Reshaping an antibody against an ANTAR domain protein

The surface this antibody covered was a stretch of alanine-rich helix and the loop that followed it, with an arginine and a glutamate along one side. It belonged to an ANTAR domain-containing protein from Aurantimonas, possibly a single domain of it.

The target sequence: MDQIQTQALEAVARASAAGSLLIVRQTAARIATANGISSEEHIDELARIIIGEGGRLGVAMEPGLREAIERLKSEGGGSSVAL

The starting antibody Fv: VH: EVQLLQSGAELVRPGALVKLSCKASGFSITRLVIHWVKQRPEQGLEWFGWIIPSVNITIYDPKFQGKASITADTSSNTAYLQLSSLTSEDTAVYYCAGVVLGRPDKNYWGQGTSVTVSS VL: DVLMTQTPLSLPVSLGDQASISCRSSQSLQEINGISLLEWYLQKPGQSPKLLIYKASNRVSGVPDRFSGSGSGTDFTLKISRVEAEDLGVYYCFQKMHEPFTFGGGTKLEIK

Structure prediction before any mutation:
């Protein structure tokens, strides 16, 4: 858990440094998978850590990839999207 | 106001090692990301790595792994670039650039350090 | 690596002219929120680079409004509506979407 929490903080810092968008659930799931964890409880915990640190470091965030795509459709975004 | 002061010019021999410094003032280096950029004489800019001191993450362009070592010392508020096994291709001006985390518009460059490798 | 192609390599102008500089990337620089992670820098002779535009179109505070950035995805343009002597130098685009981050080759804005 401490190693996974550290990886979450590092991912947020990298997004903040690049000025890039952070997709919270995708990032949490990637870190969990990389550490052999598939529990939704642990992924939810990582997501909460990511959201908290993202707010502290001024990172633009979307809750998940599906939600981000649907938001762009509803806002009339017609540009190509890198996925 | 944030300022980045880089160490002075270096004249070194092939095969040598040099360590360049980039001291931040007016702002803690833990609130910055520090990029390193190379500019060979009469040529363009080439990014080759960054360090995020707050989490001690260093990322390199793969072409510079083994050549460059980027570190930071938060107690002295200084980032470092170490260049090893120097050749004439390493003759360049080396810039550090600090960007405030979460503020891509807050972008500050050092004055550059000239490194000349001569036989 | 993402290839950043700037055109032209040299742009001779008279003072007061409009200047237009193109930057094209080999991969999309656009995030799913529609924002492209593309920056424009000016390096004046003997000086360090200076950030002018971030996220494709946002001017840094203190940059004159005669500078404007536009474009998205893979095609970007920097325009200078009335070139002044202080605008001369080399302009670089820089992408921060894909590591390793890469600069364009530069466009030298110079007096005709």
């Amino acid at each position: 858990m401490d190693q996974i929490q550290t990886q979450a903080l590092e991912a947020v810092a990298r997004a903040s440094a690049a000025g890039s968008l952070l997709i919270v659930r995708q990032t949490a799931a990637r870190i969990a998978t990389a550490n052999g964890i598939s529990s939704e409880e642990h992924i939810d915990e990582l997501a909460r850590i990511i959201i908290g640190e993202g707010g502290r470091l001024g990172v633009a965030m979307e809750p998940g990839l599906r939600e981000a795509i649907e938001r762009l459709k509803s806002e009339g975004g017609g540009s190509s999207v890198a996925l | 106001e944030v300022q980045l002061l880089q160490s002075g010019a270096e004249l070194v021999r092939p095969g040598a090692l040099v360590k360049l410094s980039c001291k931040a003032s007016g702002f803690s280096i833990t609130r910055l990301v520090i990029h390193w950029v190379k500019q060979r004489p009469e040529q363009g800019l080439e990014w080759f790595g960054w360090i995020i001191p707050s989490v001690n993450i260093t990322i390199y362009d793969p072409k510079f792994q083994g050549k460059a070592s980027i570190t930071a010392d938060t107690s002295s508020n200084t980032a470092y670039l170490q260049l090893s096994s120097l050749t004439s291709e390493d003759t360049a001006v080396y810039y550090c650039a600090g960007v405030v985390l979460g503020r891509p518009d807050k972008n500050y460059w050092g004055q550059g350090t000239s490194v000349t490798v001569s036989s | 690596d993402v290839l950043m192609t700037q055109t032209p390599l040299s742009l001779p102008v008279s003072l007061g002219d409009q200047a237009s500089i193109s930057c094209r990337s080999s991969q999309s620089l656009q995030e799913i929120n529609g924002i492209s992670l593309l920056e424009w820098y000016l390096q004046k002779p003997g000086q360090s680079p200076k950030l002018l535009i971030y996220k494709a179109s946002n001017r840094v505070s203190g940059v004159p409004d005669r500078f404007s950035g536009s474009g998205s995805g893979t095609d970007f343009t920097l325009k200078i509506s009335r070139v002044e002597a202080e605008d001369l130098g080399v302009y670089y685009c820089f992408q921060k979407m894909h590591e390793p981050f890469t600069f364009g080759g530069g466009t030298k804005l110079e007096i005709k």

Residues are numbered sequentially along each chain, not by an antibody scheme. All structures and binding effects here were computed, and would need experiments to confirm them.

The first mutant combined heavy-chain G102Y with light-chain I32F and N33S. G102 had hydrogen-bonded through its backbone to target S16, I32 had rested on target A68 and V81, and N33 on target L21. The predicted effect on binding was strongly detrimental. No reliable pose emerged; the aromatic rings may have been too bulky, but no replacement could be singled out.

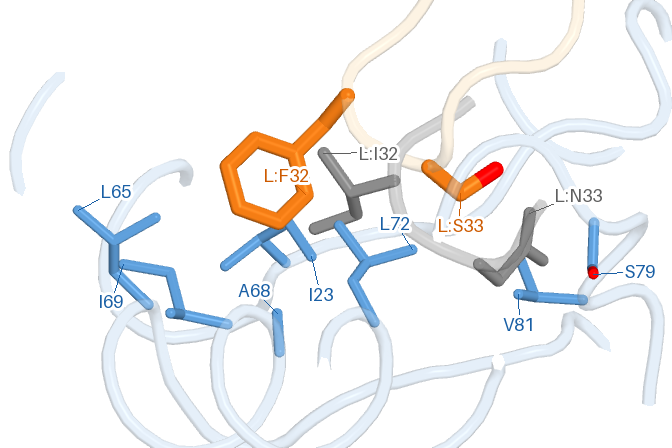
Light-chain I32F and N33S near target A68, S79 and V81, with old side chains gray, new ones orange and the target blue. Here and below, any dashes link polar atoms that lie close in one sampled model; a bond that most other predictions lack is treated as absent in the text.

Light-chain L37I rearranged a side chain that lay against target S20. The variant was predicted to lose much of its affinity, and could not be placed with confidence. Isoleucine branches closer to the backbone than leucine, which may have spoiled the fit against the target loop.

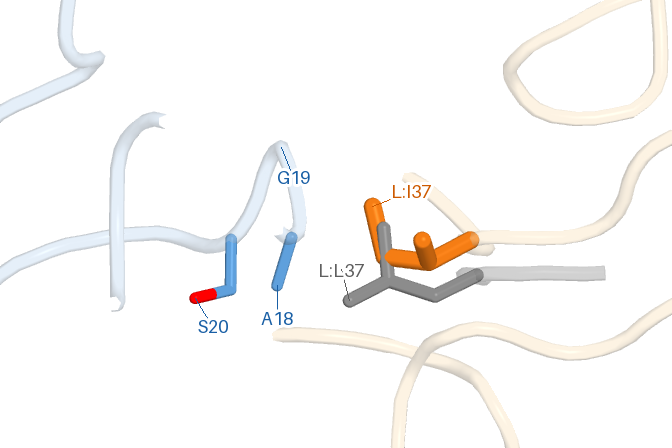
Light-chain L37I beside target A18, G19 and S20.

Next came heavy-chain V33L with light-chain G34S and E99D. V33 had sat on target A17, G34 had grazed target L72, and E99 had formed a salt bridge with target R14. With these installed, the antibody was expected to be a far inferior binder. Its pose was uncertain, so crowding of A17 by leucine was only one possible cause.

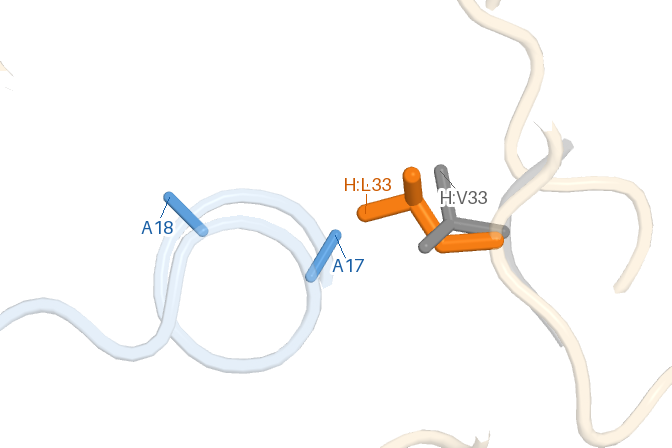
Heavy-chain V33L near target A17 and A18, overlaid on the earlier design's pose.

Heavy-chain P104I replaced a CDR-H3 proline that had no consistent contact with the target. The model suggested enhanced recognition, and this mutant became the current lead. The isoleucine settled against target G19, while light-chain I32 let go of target A68. Removing proline's backbone constraint may have mattered more than the new contact.

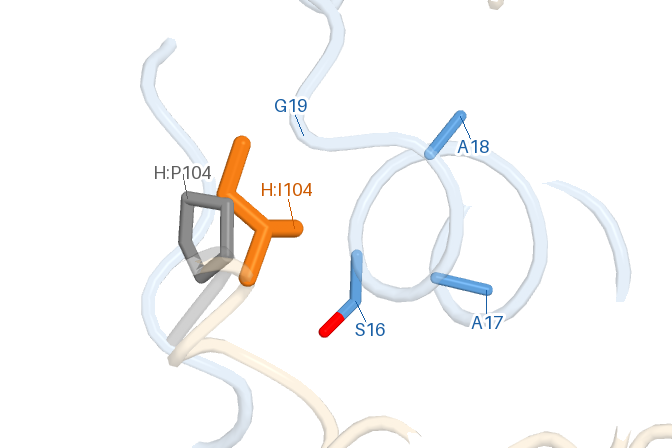
Heavy-chain P104I beside target S16 through G19.

Heavy-chain I52V and G102A were then paired with light-chain E99L. I52 had covered target A13, R14 and A17, while G102 bonded to target S16 and E99 to R14. The computed effect was highly unfavorable, with no dependable pose. Leucine could not keep the salt bridge, though either heavy-chain replacement might also have contributed.

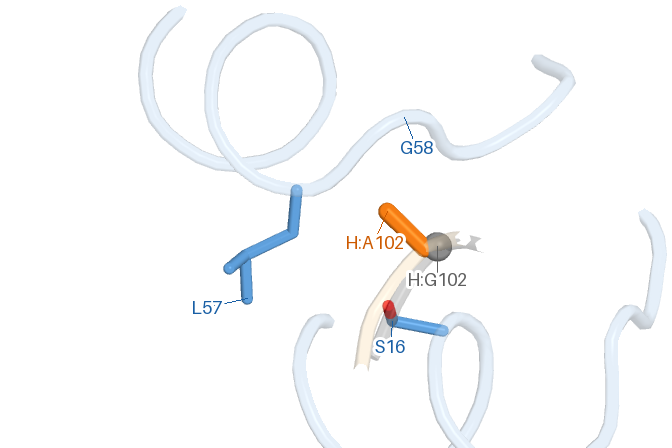
Heavy-chain G102A near target S16, L57 and G58, overlaid on the earlier design's pose.

Heavy-chain I59R put a positive charge at a position that only brushed target R14. The variant gained predicted affinity and became the current lead. The arginine also barely reached R14, but the pose shifted. Heavy-chain W50 left target A18 for A13 and R14, heavy-chain V55 reached target L9, and heavy-chain I52 lost R14 and A17. Since like charges repel, the benefit more plausibly came from this repositioning.

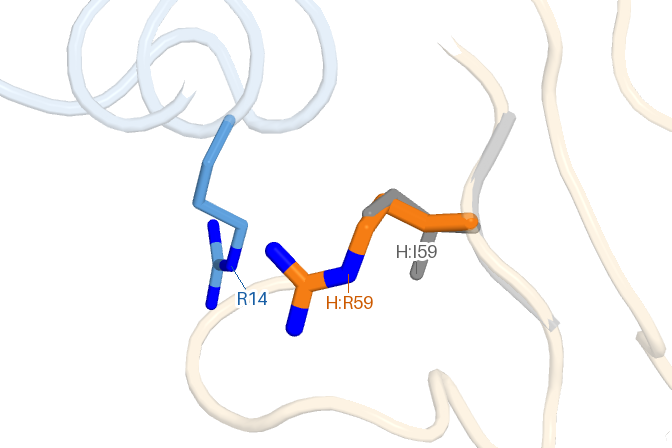
Heavy-chain I59R beside target R14, with the old binder overlaid on the new pose.

Light-chain N33G removed a side chain that leaned on target L21. With glycine installed, the design was modelled as a much poorer binder. G33 only skimmed target L21 and L83, and neighboring light-chain I32 traded target L65 for I23. The asparagine had probably both covered L21 and steadied its own loop.

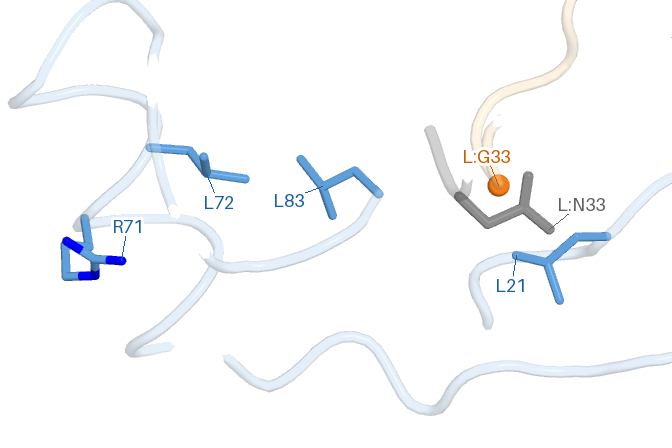
Light-chain N33G among target L21, R71, L72 and L83.

Heavy-chain L101Q altered a leucine that by now rested on target L57. The model suggested that this hindered recognition. Glutamine still reached L57, but a polar amide was probably a poorer partner for that greasy side chain.

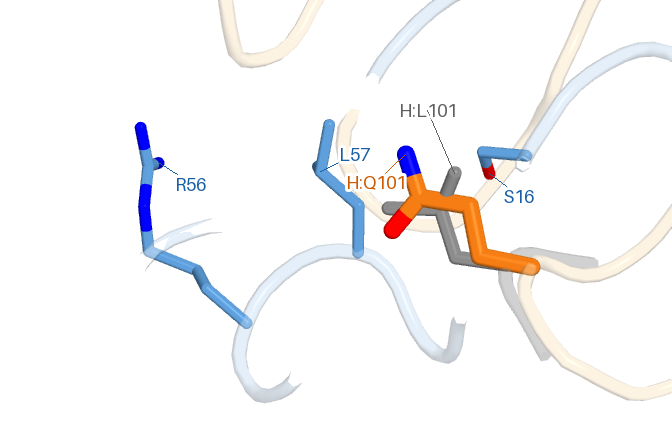
Heavy-chain L101Q near target S16, R56 and L57.

Another mutant carried heavy-chain V33T and S54D with light-chain E99D. V33 lay on target A17, S54 just reached target L57, and E99 now touched target R14 without a salt bridge. The predicted effect was favorable, and all three passed into the current lead. T33 kept A17, D99 restored the salt bridge to R14, and D54 made a salt bridge and a backbone hydrogen bond with target R56. Heavy-chain R31 bonded to the R56 backbone, heavy-chain R59 pressed against R14, and light-chain K96 gained a backbone hydrogen bond to R14. Pairing acids with both arginines was a plausible explanation, though no replacement was tested alone.

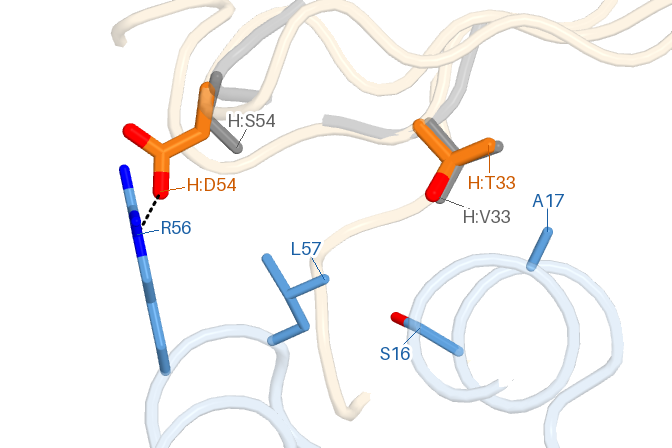
Heavy-chain S54D and V33T near target S16, A17, R56 and L57.

Heavy-chain I104S shrank a residue that now scarcely met target G19. The variant was predicted to keep about the same affinity, and the current lead stayed. Serine grazed G19 too, and the bond from light-chain K96 to target R14 disappeared. A large hydrophobic side chain seemed unnecessary here.

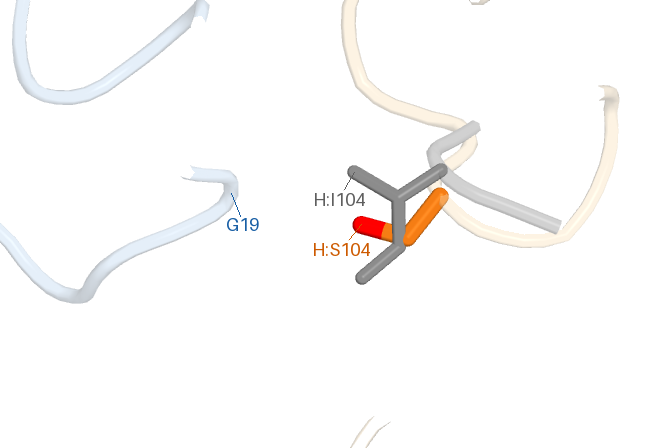
Heavy-chain I104S beside target G19.

Heavy-chain I104V trimmed the same isoleucine at the edge of target G19. With valine installed, the antibody was expected to be a roughly equivalent binder, so isoleucine was retained. The faint contact persisted, and the same K96 bond was lost. This tolerance fitted the idea that the earlier gain came from removing proline.

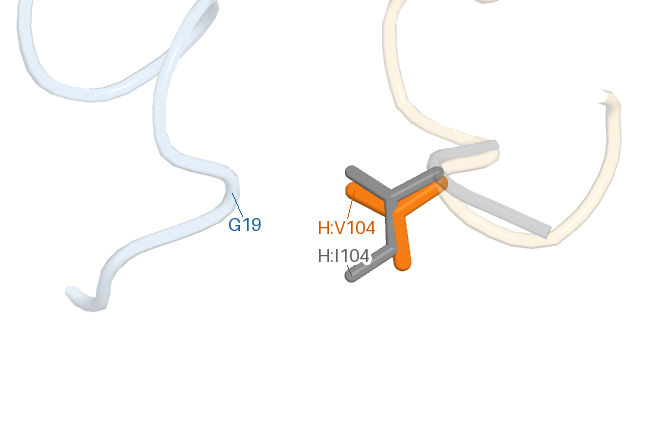
Heavy-chain I104V beside target G19.

Heavy-chain I52Y and R59Y came together with light-chain K96I. I52 had touched target A13, R59 had lain against target R14, and K96 had contacted R14 and target A18. The model suggested severely hindered recognition. The antibody took a different pose, with Y52 on target I51, I96 on target R56 and Y59 lacking a regular partner. Together, the replacements apparently undid the fit along the helix.

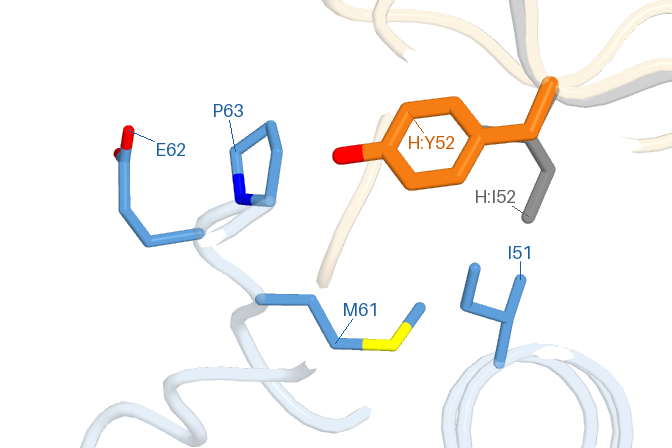
Heavy-chain I52Y near target I51, M61, E62 and P63, with the old binder overlaid on the new pose.

Heavy-chain I52F changed only the isoleucine over target A13. Its computed effect on binding was very detrimental. The ring touched A13 and target L57, heavy-chain R59 found a salt bridge with target E10, and heavy-chain G102 bonded to target S16 and L57. However, heavy-chain R31 and D54 lost their hydrogen bonds to target R56, and heavy-chain W50 left target A17. The ring probably displaced contacts worth more than those it created.

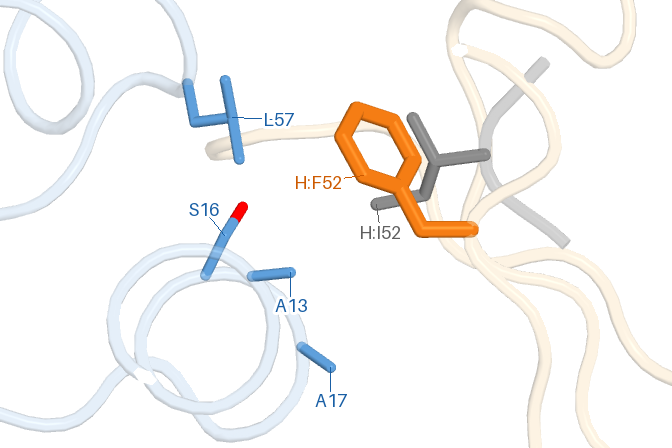
Heavy-chain I52F among target A13, S16, A17 and L57.

Heavy-chain W50Q, V55I and I57S reworked CDR-H2. W50 had covered target A13, R14 and A17, V55 target L9 and L57, and I57 target L9, E10 and A13. The variant suffered a large loss of predicted affinity and had no convincing pose. Stripping hydrophobic cover from the helix was a likely cause, although the three effects could not be separated.

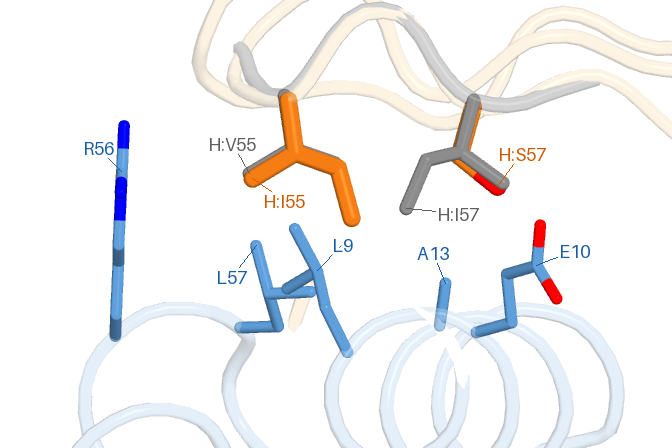
Heavy-chain V55I and I57S near target L9, E10, A13 and L57, overlaid on the earlier design's pose.

Light-chain F101R swapped the ring lying over target A17 and A18 for a charged side chain. With arginine installed, the design was predicted to be a far weaker binder, and its placement was unreliable. Alanines offer nothing to offset a buried charge, and nearby target R14 may have repelled it.

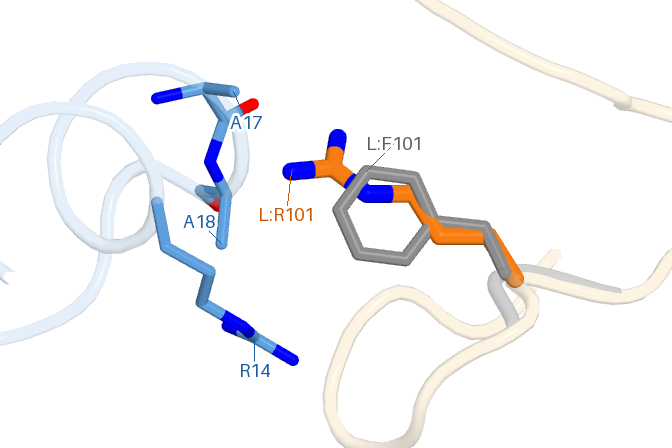
Light-chain F101R near target R14, A17 and A18, overlaid on the earlier design's pose.

Heavy-chain W50P was combined with light-chain E31Q and D99F. W50 had spanned the target helix, E31 had touched target S20 and L21 and bonded to the L21 backbone, and D99 had paired with target R14. The model suggested sharply impaired recognition and gave no trustworthy pose. Losing the tryptophan or the salt bridge could each have contributed, leaving the role of E31Q unknown.

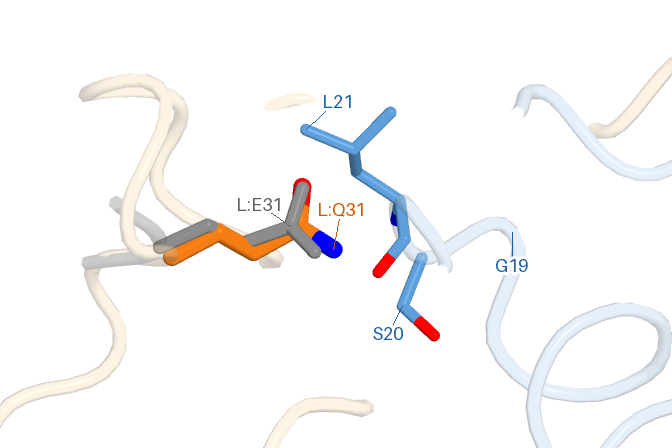
Light-chain E31Q near target G19, S20 and L21, overlaid on the earlier design's pose.

The best design overall carried heavy-chain V33T, S54D, I59R and P104I with light-chain E99D. It was predicted to bind far better than the starting antibody, with a confidently modelled interface.

Its sequence: VH: EVQLLQSGAELVRPGALVKLSCKASGFSITRLTIHWVKQRPEQGLEWFGWIIPDVNITRYDPKFQGKASITADTSSNTAYLQLSSLTSEDTAVYYCAGVVLGRIDKNYWGQGTSVTVSS VL: DVLMTQTPLSLPVSLGDQASISCRSSQSLQEINGISLLEWYLQKPGQSPKLLIYKASNRVSGVPDRFSGSGSGTDFTLKISRVEAEDLGVYYCFQKMHDPFTFGGGTKLEIK

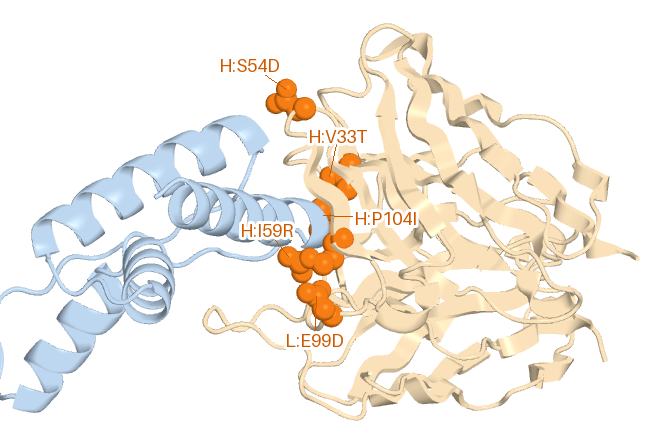
The whole final complex, with the target pale blue, the binder pale orange and side chains that differ from the start shown as orange spheres.

For this target, the predictions favored close hydrophobic cover with acids at its edges. Heavy-chain W50, I52, V55 and I57 covered the target helix from L9 to A17, joined by a compact heavy-chain T33 on A17 and light-chain F101 over A17 and A18. Heavy-chain L101 supplied a nonpolar partner for target L57. Aspartates at heavy-chain 54 and light-chain 99 met target R56 and R14, while light-chain E31, N33 and L37 held the target loop at S20 and L21. Arginine was preferred to isoleucine at heavy-chain 59, and heavy-chain 104 accepted isoleucine, valine or serine. The predictions argued against proline at heavy-chain 104, an aromatic ring at heavy-chain 52, glutamine at heavy-chain 101, glycine at light-chain 33, isoleucine at light-chain 37 and a positive charge at light-chain 101.